# Fitting an antibody Fv to a DUF4348 protein

The target is a DUF4348 domain-containing protein from Segetibacter.

Target sequence: MEPLFEAKALYENEYVLYNIYRIERERYKAELIVNDDEEDKTTAPKELFVTKKNGKWHIEDSTFNELGLTLGIEIDAFNNGYGALLGRIGVT

Starting Fv, numbered sequentially along each chain: VH: EVQLVESGGGLIQPGGSLRLSCAASGLTFSEYAFHWVRQAPGKGLEWVSVLNIFDDTYYADSVKGRFTISRNNSKNTLYLQMNSLRAEDTAIYYCARKDIRDQPSWGQGTLVTVSS VL: DIQMTQSPSSVSASVGDRVTITCRASQGISFYLAWYQQKPGKAPQLLIYAASDLASGVPPRFSGSGSGTDFTLTITSLQPEDFASYYCQQFYSSTPYTFGGGTKVEIK

The predicted pose of the binder on its target:
């Protein structure tokens, strides 16, 4: 399954990248993008699920509410034609 | 080359209805999100509506319940159905296709005048 | 809804001047802000995406800065073709994606 897009988010003062998949009409899976060499350097969750209910983002694991809300904002922008903000910081 | 051409504007009485069309060429219509943006004469830009890449629709509060955005992919045409028109709906209506970092494609606009 | 307060509403300046336009959001919007230029009788054109990224074809005399609630568009050496109205637009989270009230730049 191809990702919908790649999302960049700030987590614990470091930027992390996620592949975003639309798995249901209102539910998305985020999979962390890591190099093998970098796997031990991050505390970011390898997998996160976010759902949009009644216009609001809900994160299935509340430990990661802030990260999940950031990803929801990226998903909203992408779906509405403002594109992924991936690479706006650090791509160039 | 992407081109967007709006049509369907005109003079209408308050309470009336109009359907605006935005005909697109040079693109695969189903791959994009489309927006309606309006501008009252001599005034600023106002966001009206979006039809996103999954056909979800969203509206400004000022038009919610009265306006409906839709599309026909086989005709490469976006629509704005405007019901229960009010004087404050008087504006030039633009359709826009949004792209990341590239210039959005805009139409030339179509004027809607709501007056007795 | 997120309100965008744009100032000044107009400015009169000479060719070569530095012009600064500000937008303030009613809540934090991170970097989810765009700037547009609109010339009389024309559709708007994108200048700045994501607060600071120049859109394709935009001259380098235009720059954007800021994050959170306070944003600035700067023209470092005003040219005659920069006579236009300028608008910010936020695209943070859910719609509506509101515009600022606009700034009219007039060349003396």
């Amino acid at each position: 399954m191809e990702p919908l897009f790649e999302a960049k988010a700030l987590y614990e003062n470091e930027y992390v990248l996620y592949n975003i998949y639309r798995i249901e009409r209102e539910r998305y899976k985020a999979e962390l993008i890591v190099n093998d060499d970098e796997e031990d350097k991050t505390t970011a969750p390898k997998e996160l699920f976010v759902t949009k209910k009644n216009g609001k983002w809900h994160i299935e694991d509340s430990t990661f509410n802030e990260l999940g809300l950031t990803l929801g904002i990226e998903i909203d922008a992408f779906n509405n034609g403002y594109g992924a903000l991936l690479g706006r910081i650090g791509v160039t | 080359e992407v081109q967007l051409v709006e049509s369907g504007g005109g003079l209408i009485q308050p309470g009336g209805s109009l359907r605006l069309s935005c005909a697109a060429s040079g693109l695969t219509f189903s791959e994009y999100a489309f927006h309606w943006v309006r501008q009252a004469p001599g005034k600023g830009l106002e966001w009206v509506s979006v039809l996103n890449i999954f056909d979800d629709t969203y509206y400004a509060d000022s038009v919610k319940g009265r306006f409906t955005i839709s599309r026909n992919n086989s005709k490469n045409t976006l629509y704005l159905q405007m019901n229960s028109l009010r004087a404050e709906d008087t504006a030039i209506y633009y359709c826009a296709r949004k792209d990341i970092r590239d210039q959005p494609s805009w139409g030339q606009g179509t004027l809607v005048t709501v007056s007795s | 809804d997120i309100q965008m307060t744009q100032s000044p509403s107009s400015v009169s300046a000479s060719v070569g001047d530095r012009v600064t336009i500000t937008c303030r959001a009613s809540q934090g919007i991170s970097f989810y802000l765009a700037w547009y230029q609109q010339k009389p009788g024309k559709a708007p054109q994108l200048l700045i995406y994501a607060a600071s990224d120049l859109a394709s074809g935009v001259p380098p005399r235009f720059s954007g800065s800021g994050s959170g609630t306070d944003f600035t568009l700067t023209i470092t050496s005003l040219q005659p073709e920069d006579f236009a109205s300028y608008y910010c637009q936020q695209f943070y989270s859910s719609t509506p994606y509101t515009f600022g009230g606009g700034t009219k730049v007039e060349i003396k």

All structures, and all gains or losses in binding, are computed rather than measured.

## 1. VL Tyr92

What follows from changing VL tyrosine 92 to threonine?

Computed binding goes down, so the starting design remains the template. The tyrosine rests against target Ile73, which threonine only grazes. A small polar side chain is probably a poor partner for that hydrophobic residue.

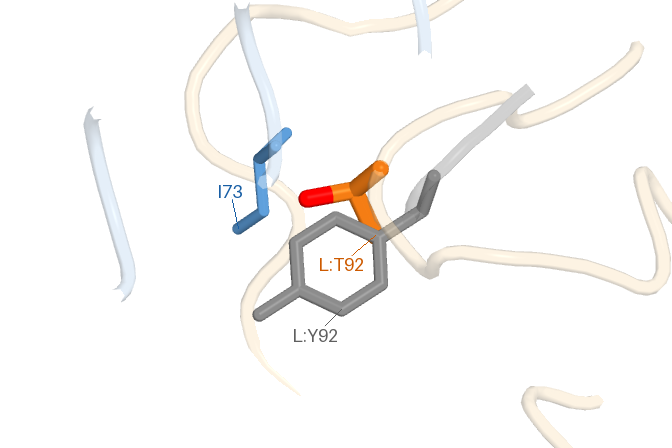
VL tyrosine 92 (gray) to threonine (orange), beside target Ile73 (blue). The close-ups each come from a single predicted structure, whose polar contacts are dashed; only those that persist from model to model count as bonds in the text.

## 2. VH Ile100

How does VH isoleucine 100 to asparagine fare?

It is predicted to strengthen binding, and this mutant becomes the template. Isoleucine only lies against target Gly83. Asparagine nestles among target Phe78, Gly81 and Gly83 and hydrogen-bonds to the backbone of Phe78, Tyr82 and Gly83, while its own backbone pairs with that of target Ala84. An amide, both donor and acceptor, likely suits this accessible main chain.

VL contacts shift too: VL Phe31 and Tyr32 leave target Leu85, VL Leu46 meets it, and VL Tyr32 and Tyr49 reach target Leu86 and Gly87, respectively.

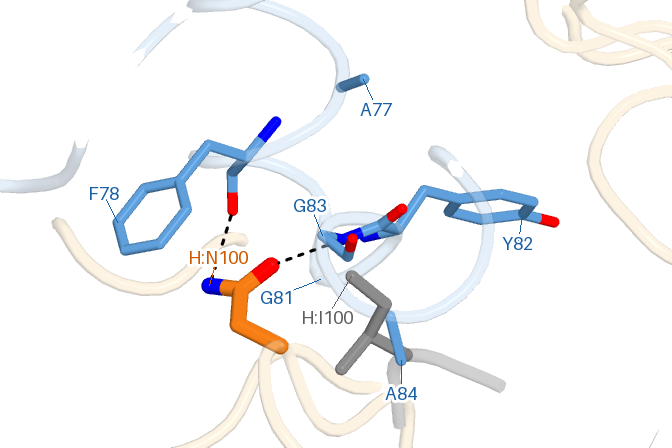
VH isoleucine 100 to asparagine near target Phe78 and Gly81 to Ala84, with the old binder overlaid on the new pose.

## 3. VL Ala50 and Thr95

What if VL alanine 50 to serine accompanies VL threonine 95 to aspartate?

The mutant scores below the template. Serine, like alanine, hydrogen-bonds to the backbone of target Leu85. Aspartate loses threonine's faint contact with target Asn80, and VL Gln89 stops pressing against target Tyr82. Neither swap can be blamed alone.

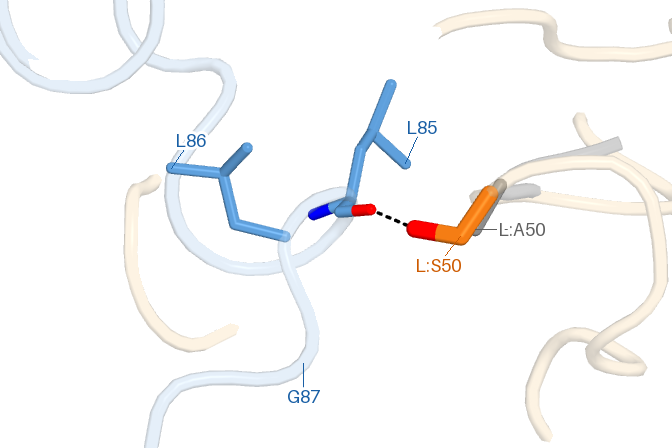
VL alanine 50 to serine, with target Leu85, Leu86 and Gly87.

## 4. VH Lys98 and VL Asp53

What comes of VH lysine 98 to tyrosine plus VL aspartate 53 to asparagine?

Computed binding goes up, and both swaps enter the template. The contacts do not explain why: before and after, VH residue 98 lies against target Gly81 and Tyr82, and VL residue 53 brushes target Gly87. Neutral side chains may be easier to bury here, but the credit belongs to the pair.

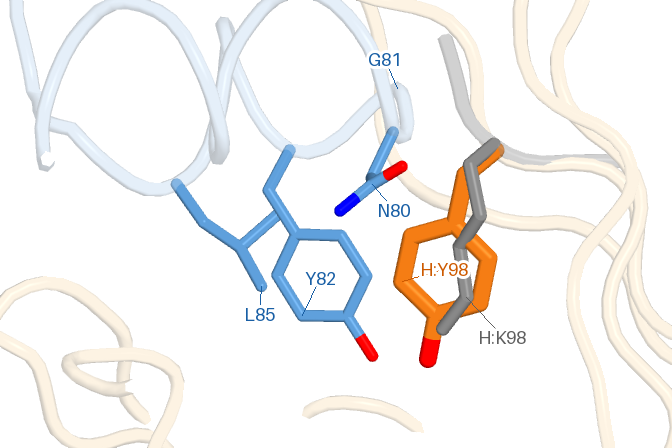
VH lysine 98 to tyrosine, with target Asn80, Gly81, Tyr82 and Leu85.

## 5. VH Phe54

Does VH phenylalanine 54 to glutamate make a difference?

Computed binding holds about level, and the template is kept. The ring touches target Leu4, Arg22 and Asn79. Glutamate retains only Arg22, adding a salt bridge to it and a backbone hydrogen bond to target Arg25, while VH Val50 loses target Asn80. Polar gains may offset the lost packing.

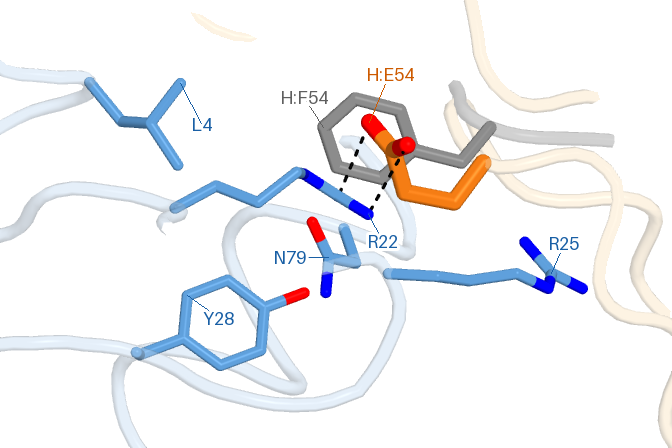
VH phenylalanine 54 to glutamate, with target Leu4, Arg22, Arg25 and Asn79.

## 6. VL Phe31 and Tyr32

How do VL phenylalanine 31 to serine and VL tyrosine 32 to asparagine fare together?

They are predicted to weaken binding. Serine gives up the contact with target Lys8. VL Tyr32 covers target Ile73, Glu74 and Leu86 and hydrogen-bonds to Glu74, whereas asparagine merely skims Ile73 and Leu86. New contacts elsewhere with target Leu85 and Leu86 apparently cannot replace the two rings.

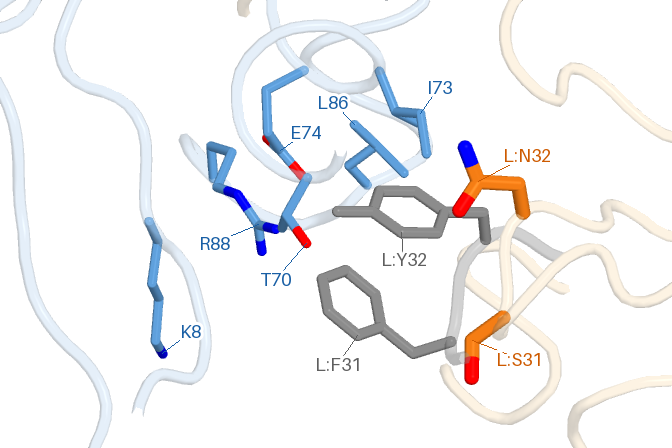
VL phenylalanine 31 to serine and tyrosine 32 to asparagine, with target Lys8, Ile73, Glu74 and Leu86.

## 7. VH Asp102 and Pro104

What about VH aspartate 102 to valine with VH proline 104 to tyrosine?

This mutant scores below the template. The original residues lightly touch target Ala84 and Leu85, respectively. Valine instead hydrogen-bonds through its backbone to target Thr92, and tyrosine finds no lasting partner. These contacts leave the drop unexplained, though replacing proline could alter the loop's shape.

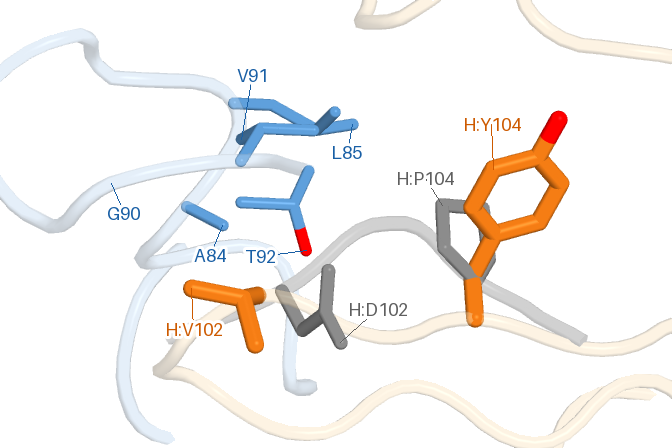
VH aspartate 102 to valine and proline 104 to tyrosine, with target Ala84, Leu85 and Thr92.

## 8. VH Phe54

Where does VH phenylalanine 54 to aspartate land?

It scores about even with the template and is not adopted. Like glutamate, aspartate forms a salt bridge with target Arg22 and a backbone hydrogen bond to target Arg25. These seem to compensate for losing the ring's packing and the contact between VH Val50 and target Asn80.

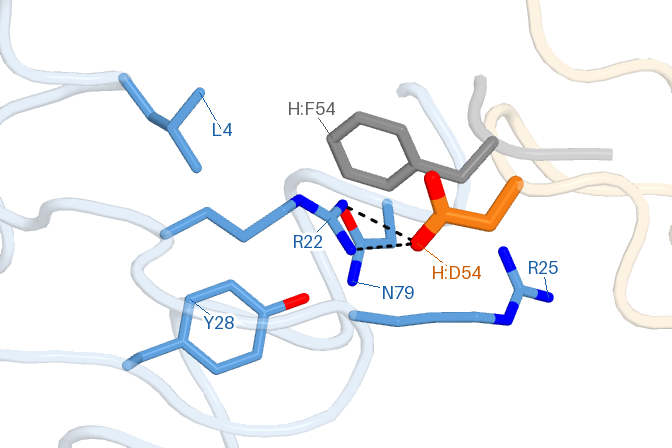
VH phenylalanine 54 to aspartate, with target Leu4, Arg22, Arg25 and Asn79.

## 9. VH Asn52 and VL Tyr32

What happens with VH asparagine 52 to histidine and VL tyrosine 32 to leucine?

Computed binding goes down sharply. Histidine keeps asparagine's contacts with target Asn79 and Asn80, but VH Val50, Ile53 and Phe54 lose their packing there, suggesting crowding. Leucine holds target Ile73 but loses Leu86 and Glu74, hydrogen bond included. New hydrogen bonds elsewhere, to target Gly55 and Gly81, do not rescue the pair.

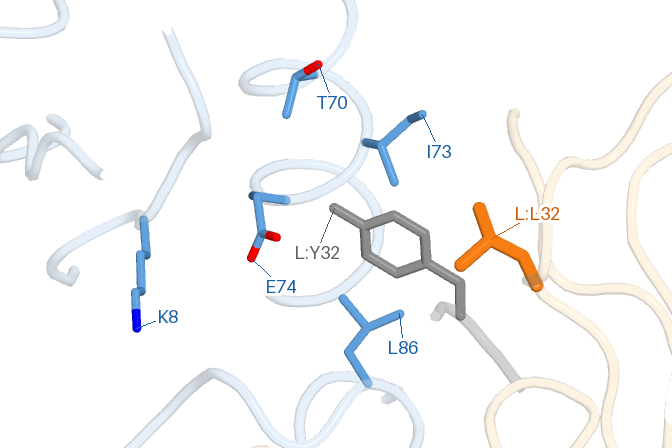
VL tyrosine 32 to leucine, with target Ile73, Glu74 and Leu86.

## 10. VH Asn52 and VL Gln89

How does VH asparagine 52 to glutamine combine with VL glutamine 89 to valine?

The combination is predicted to weaken binding. VH Gln52 still touches target Asn79 and hydrogen-bonds to Asn80, but the shorter, nonpolar valine loses both packing and a hydrogen bond with target Tyr82. Other packing against target Glu74, Asn79 and Asn80 also lapses, so either swap could contribute.

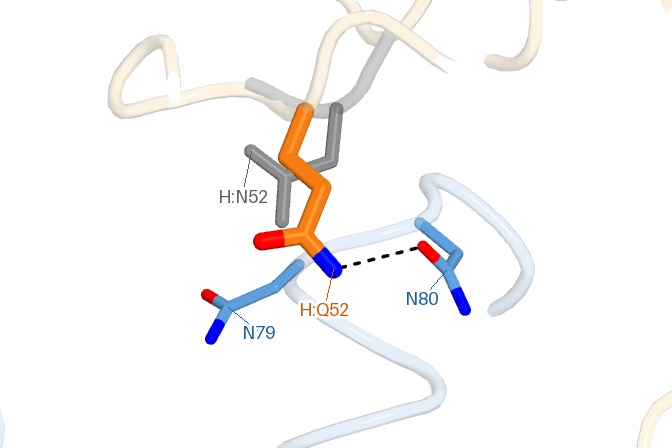
VH asparagine 52 to glutamine, with target Asn79 and Asn80.

## 11. VL Tyr92

What does VL tyrosine 92 to valine do?

Computed binding is essentially unchanged, and the template stands. Valine preserves the packing against target Ile73. Similarly sized threonine scored below the starting design, so nonpolar contact seems to matter more here than a ring.

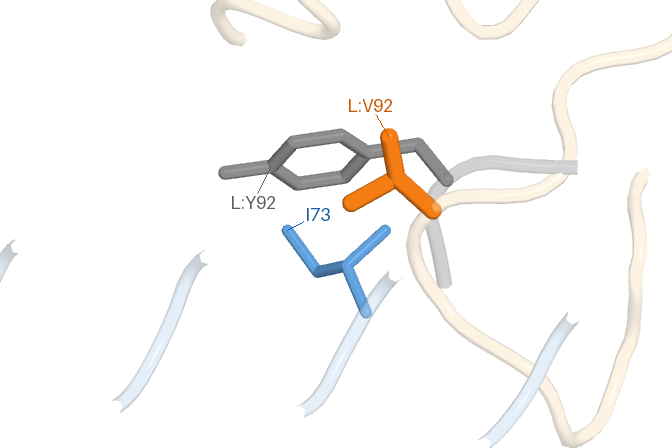
VL tyrosine 92 to valine, beside target Ile73.

## 12. VH Ala33 and VL Tyr32

What results from VH alanine 33 to histidine with VL tyrosine 32 to arginine?

The mutant scores far below the template. It cannot be placed reliably on the target, so its contacts are unknown. Histidine may be too bulky where alanine meets target Asn80, and arginine may suit target Ile73 and Leu86 poorly despite nearby Glu74.

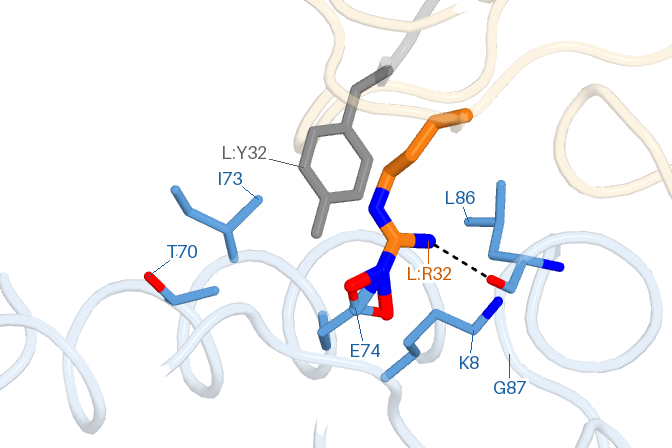
VL tyrosine 32 to arginine, with target Ile73, Glu74 and Leu86.

## 13. VL Tyr49

How does the framework swap VL tyrosine 49 to isoleucine turn out?

It is predicted to leave binding about the same and is not carried forward. Isoleucine keeps target Leu85 but loses Gly87, while VH Tyr98 gains contact with that leucine. Hydrophobic cover for target Leu85 may be enough.

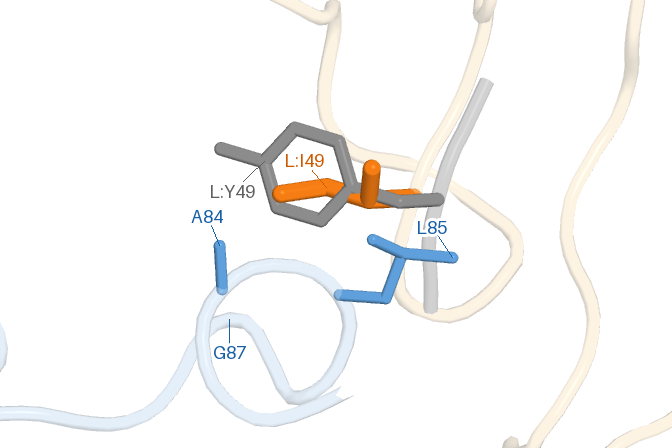
VL tyrosine 49 to isoleucine, with target Ala84, Leu85 and Gly87.

## 14. VH Phe54

What is the effect of VH phenylalanine 54 to threonine?

The mutant scores on a par with the template, which stays. The ring's contacts vanish and VH Val50 leaves target Asn80, but threonine's backbone hydrogen-bonds to target Arg25, and VH Asn52 does so to target Asn80. Apparently neither a ring nor a salt bridge is required.

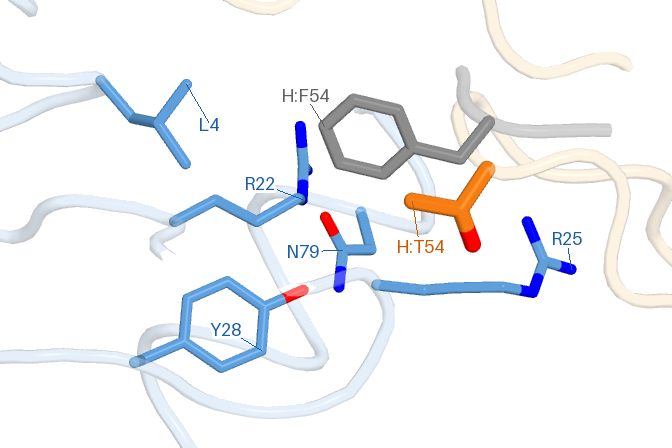
VH phenylalanine 54 to threonine, with target Leu4, Arg22, Arg25 and Asn79.

## 15. VH Asn52 and Tyr98

What if VH asparagine 52 to methionine joins VH tyrosine 98 to asparagine?

Computed binding goes down steeply. Methionine still meets target Asn79 and Asn80, and VH Asn98 still meets target Gly81 and Tyr82, so direct contacts explain little. VL Ala50 and Phe91 gain target Leu86, while VH Val50 and VL Ser94 lose target Asn80, hinting at a disturbed fit around it.

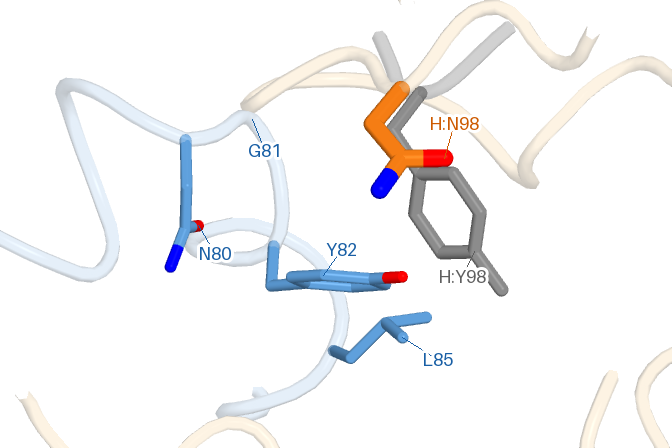
VH tyrosine 98 to asparagine, with target Asn80, Gly81, Tyr82 and Leu85.

## What this target wants

The best design is mutant 4, carrying VH isoleucine 100 to asparagine, VH lysine 98 to tyrosine and VL aspartate 53 to asparagine. It scores far above the start, with a confidently predicted interface.

Its sequence: VH: EVQLVESGGGLIQPGGSLRLSCAASGLTFSEYAFHWVRQAPGKGLEWVSVLNIFDDTYYADSVKGRFTISRNNSKNTLYLQMNSLRAEDTAIYYCARYDNRDQPSWGQGTLVTVSS VL: DIQMTQSPSSVSASVGDRVTITCRASQGISFYLAWYQQKPGKAPQLLIYAASNLASGVPPRFSGSGSGTDFTLTITSLQPEDFASYYCQQFYSSTPYTFGGGTKVEIK

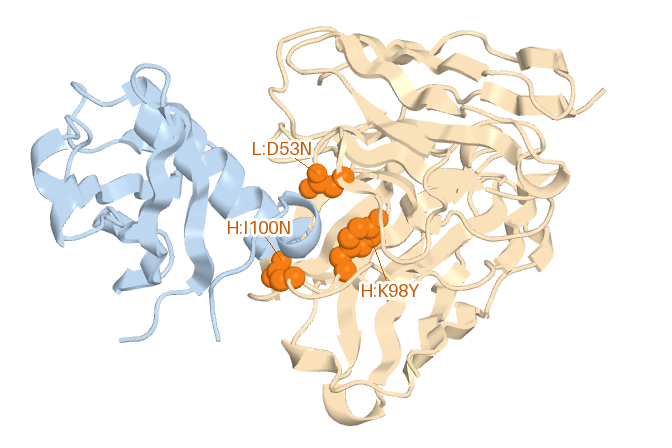
The final complex, with the target pale blue, the binder pale orange and the changed side chains as orange spheres.

The predictions favor a close, hydrogen-bonded fit around target Phe78 to Leu86. The clearest preference is for asparagine at VH 100, facing the target's backbone. VH Tyr98 and VL Asn53 are supported as a pair. VH His35, VL Gln89 and VL Tyr97 supply hydrogen bonds around target Asn80 and Tyr82.

Near target Ile73 and Glu74, the predictions favor tyrosine at VL 32 and a side chain offering hydrophobic contact at VL 92. VL 49 accepts tyrosine or isoleucine, and VH 54 tolerates aromatic, acidic or small polar residues.

They disfavor threonine at VL 92 and every mutant that replaces VL Tyr32 or enlarges VH Ala33 or Asn52, although those three positions change only in paired swaps.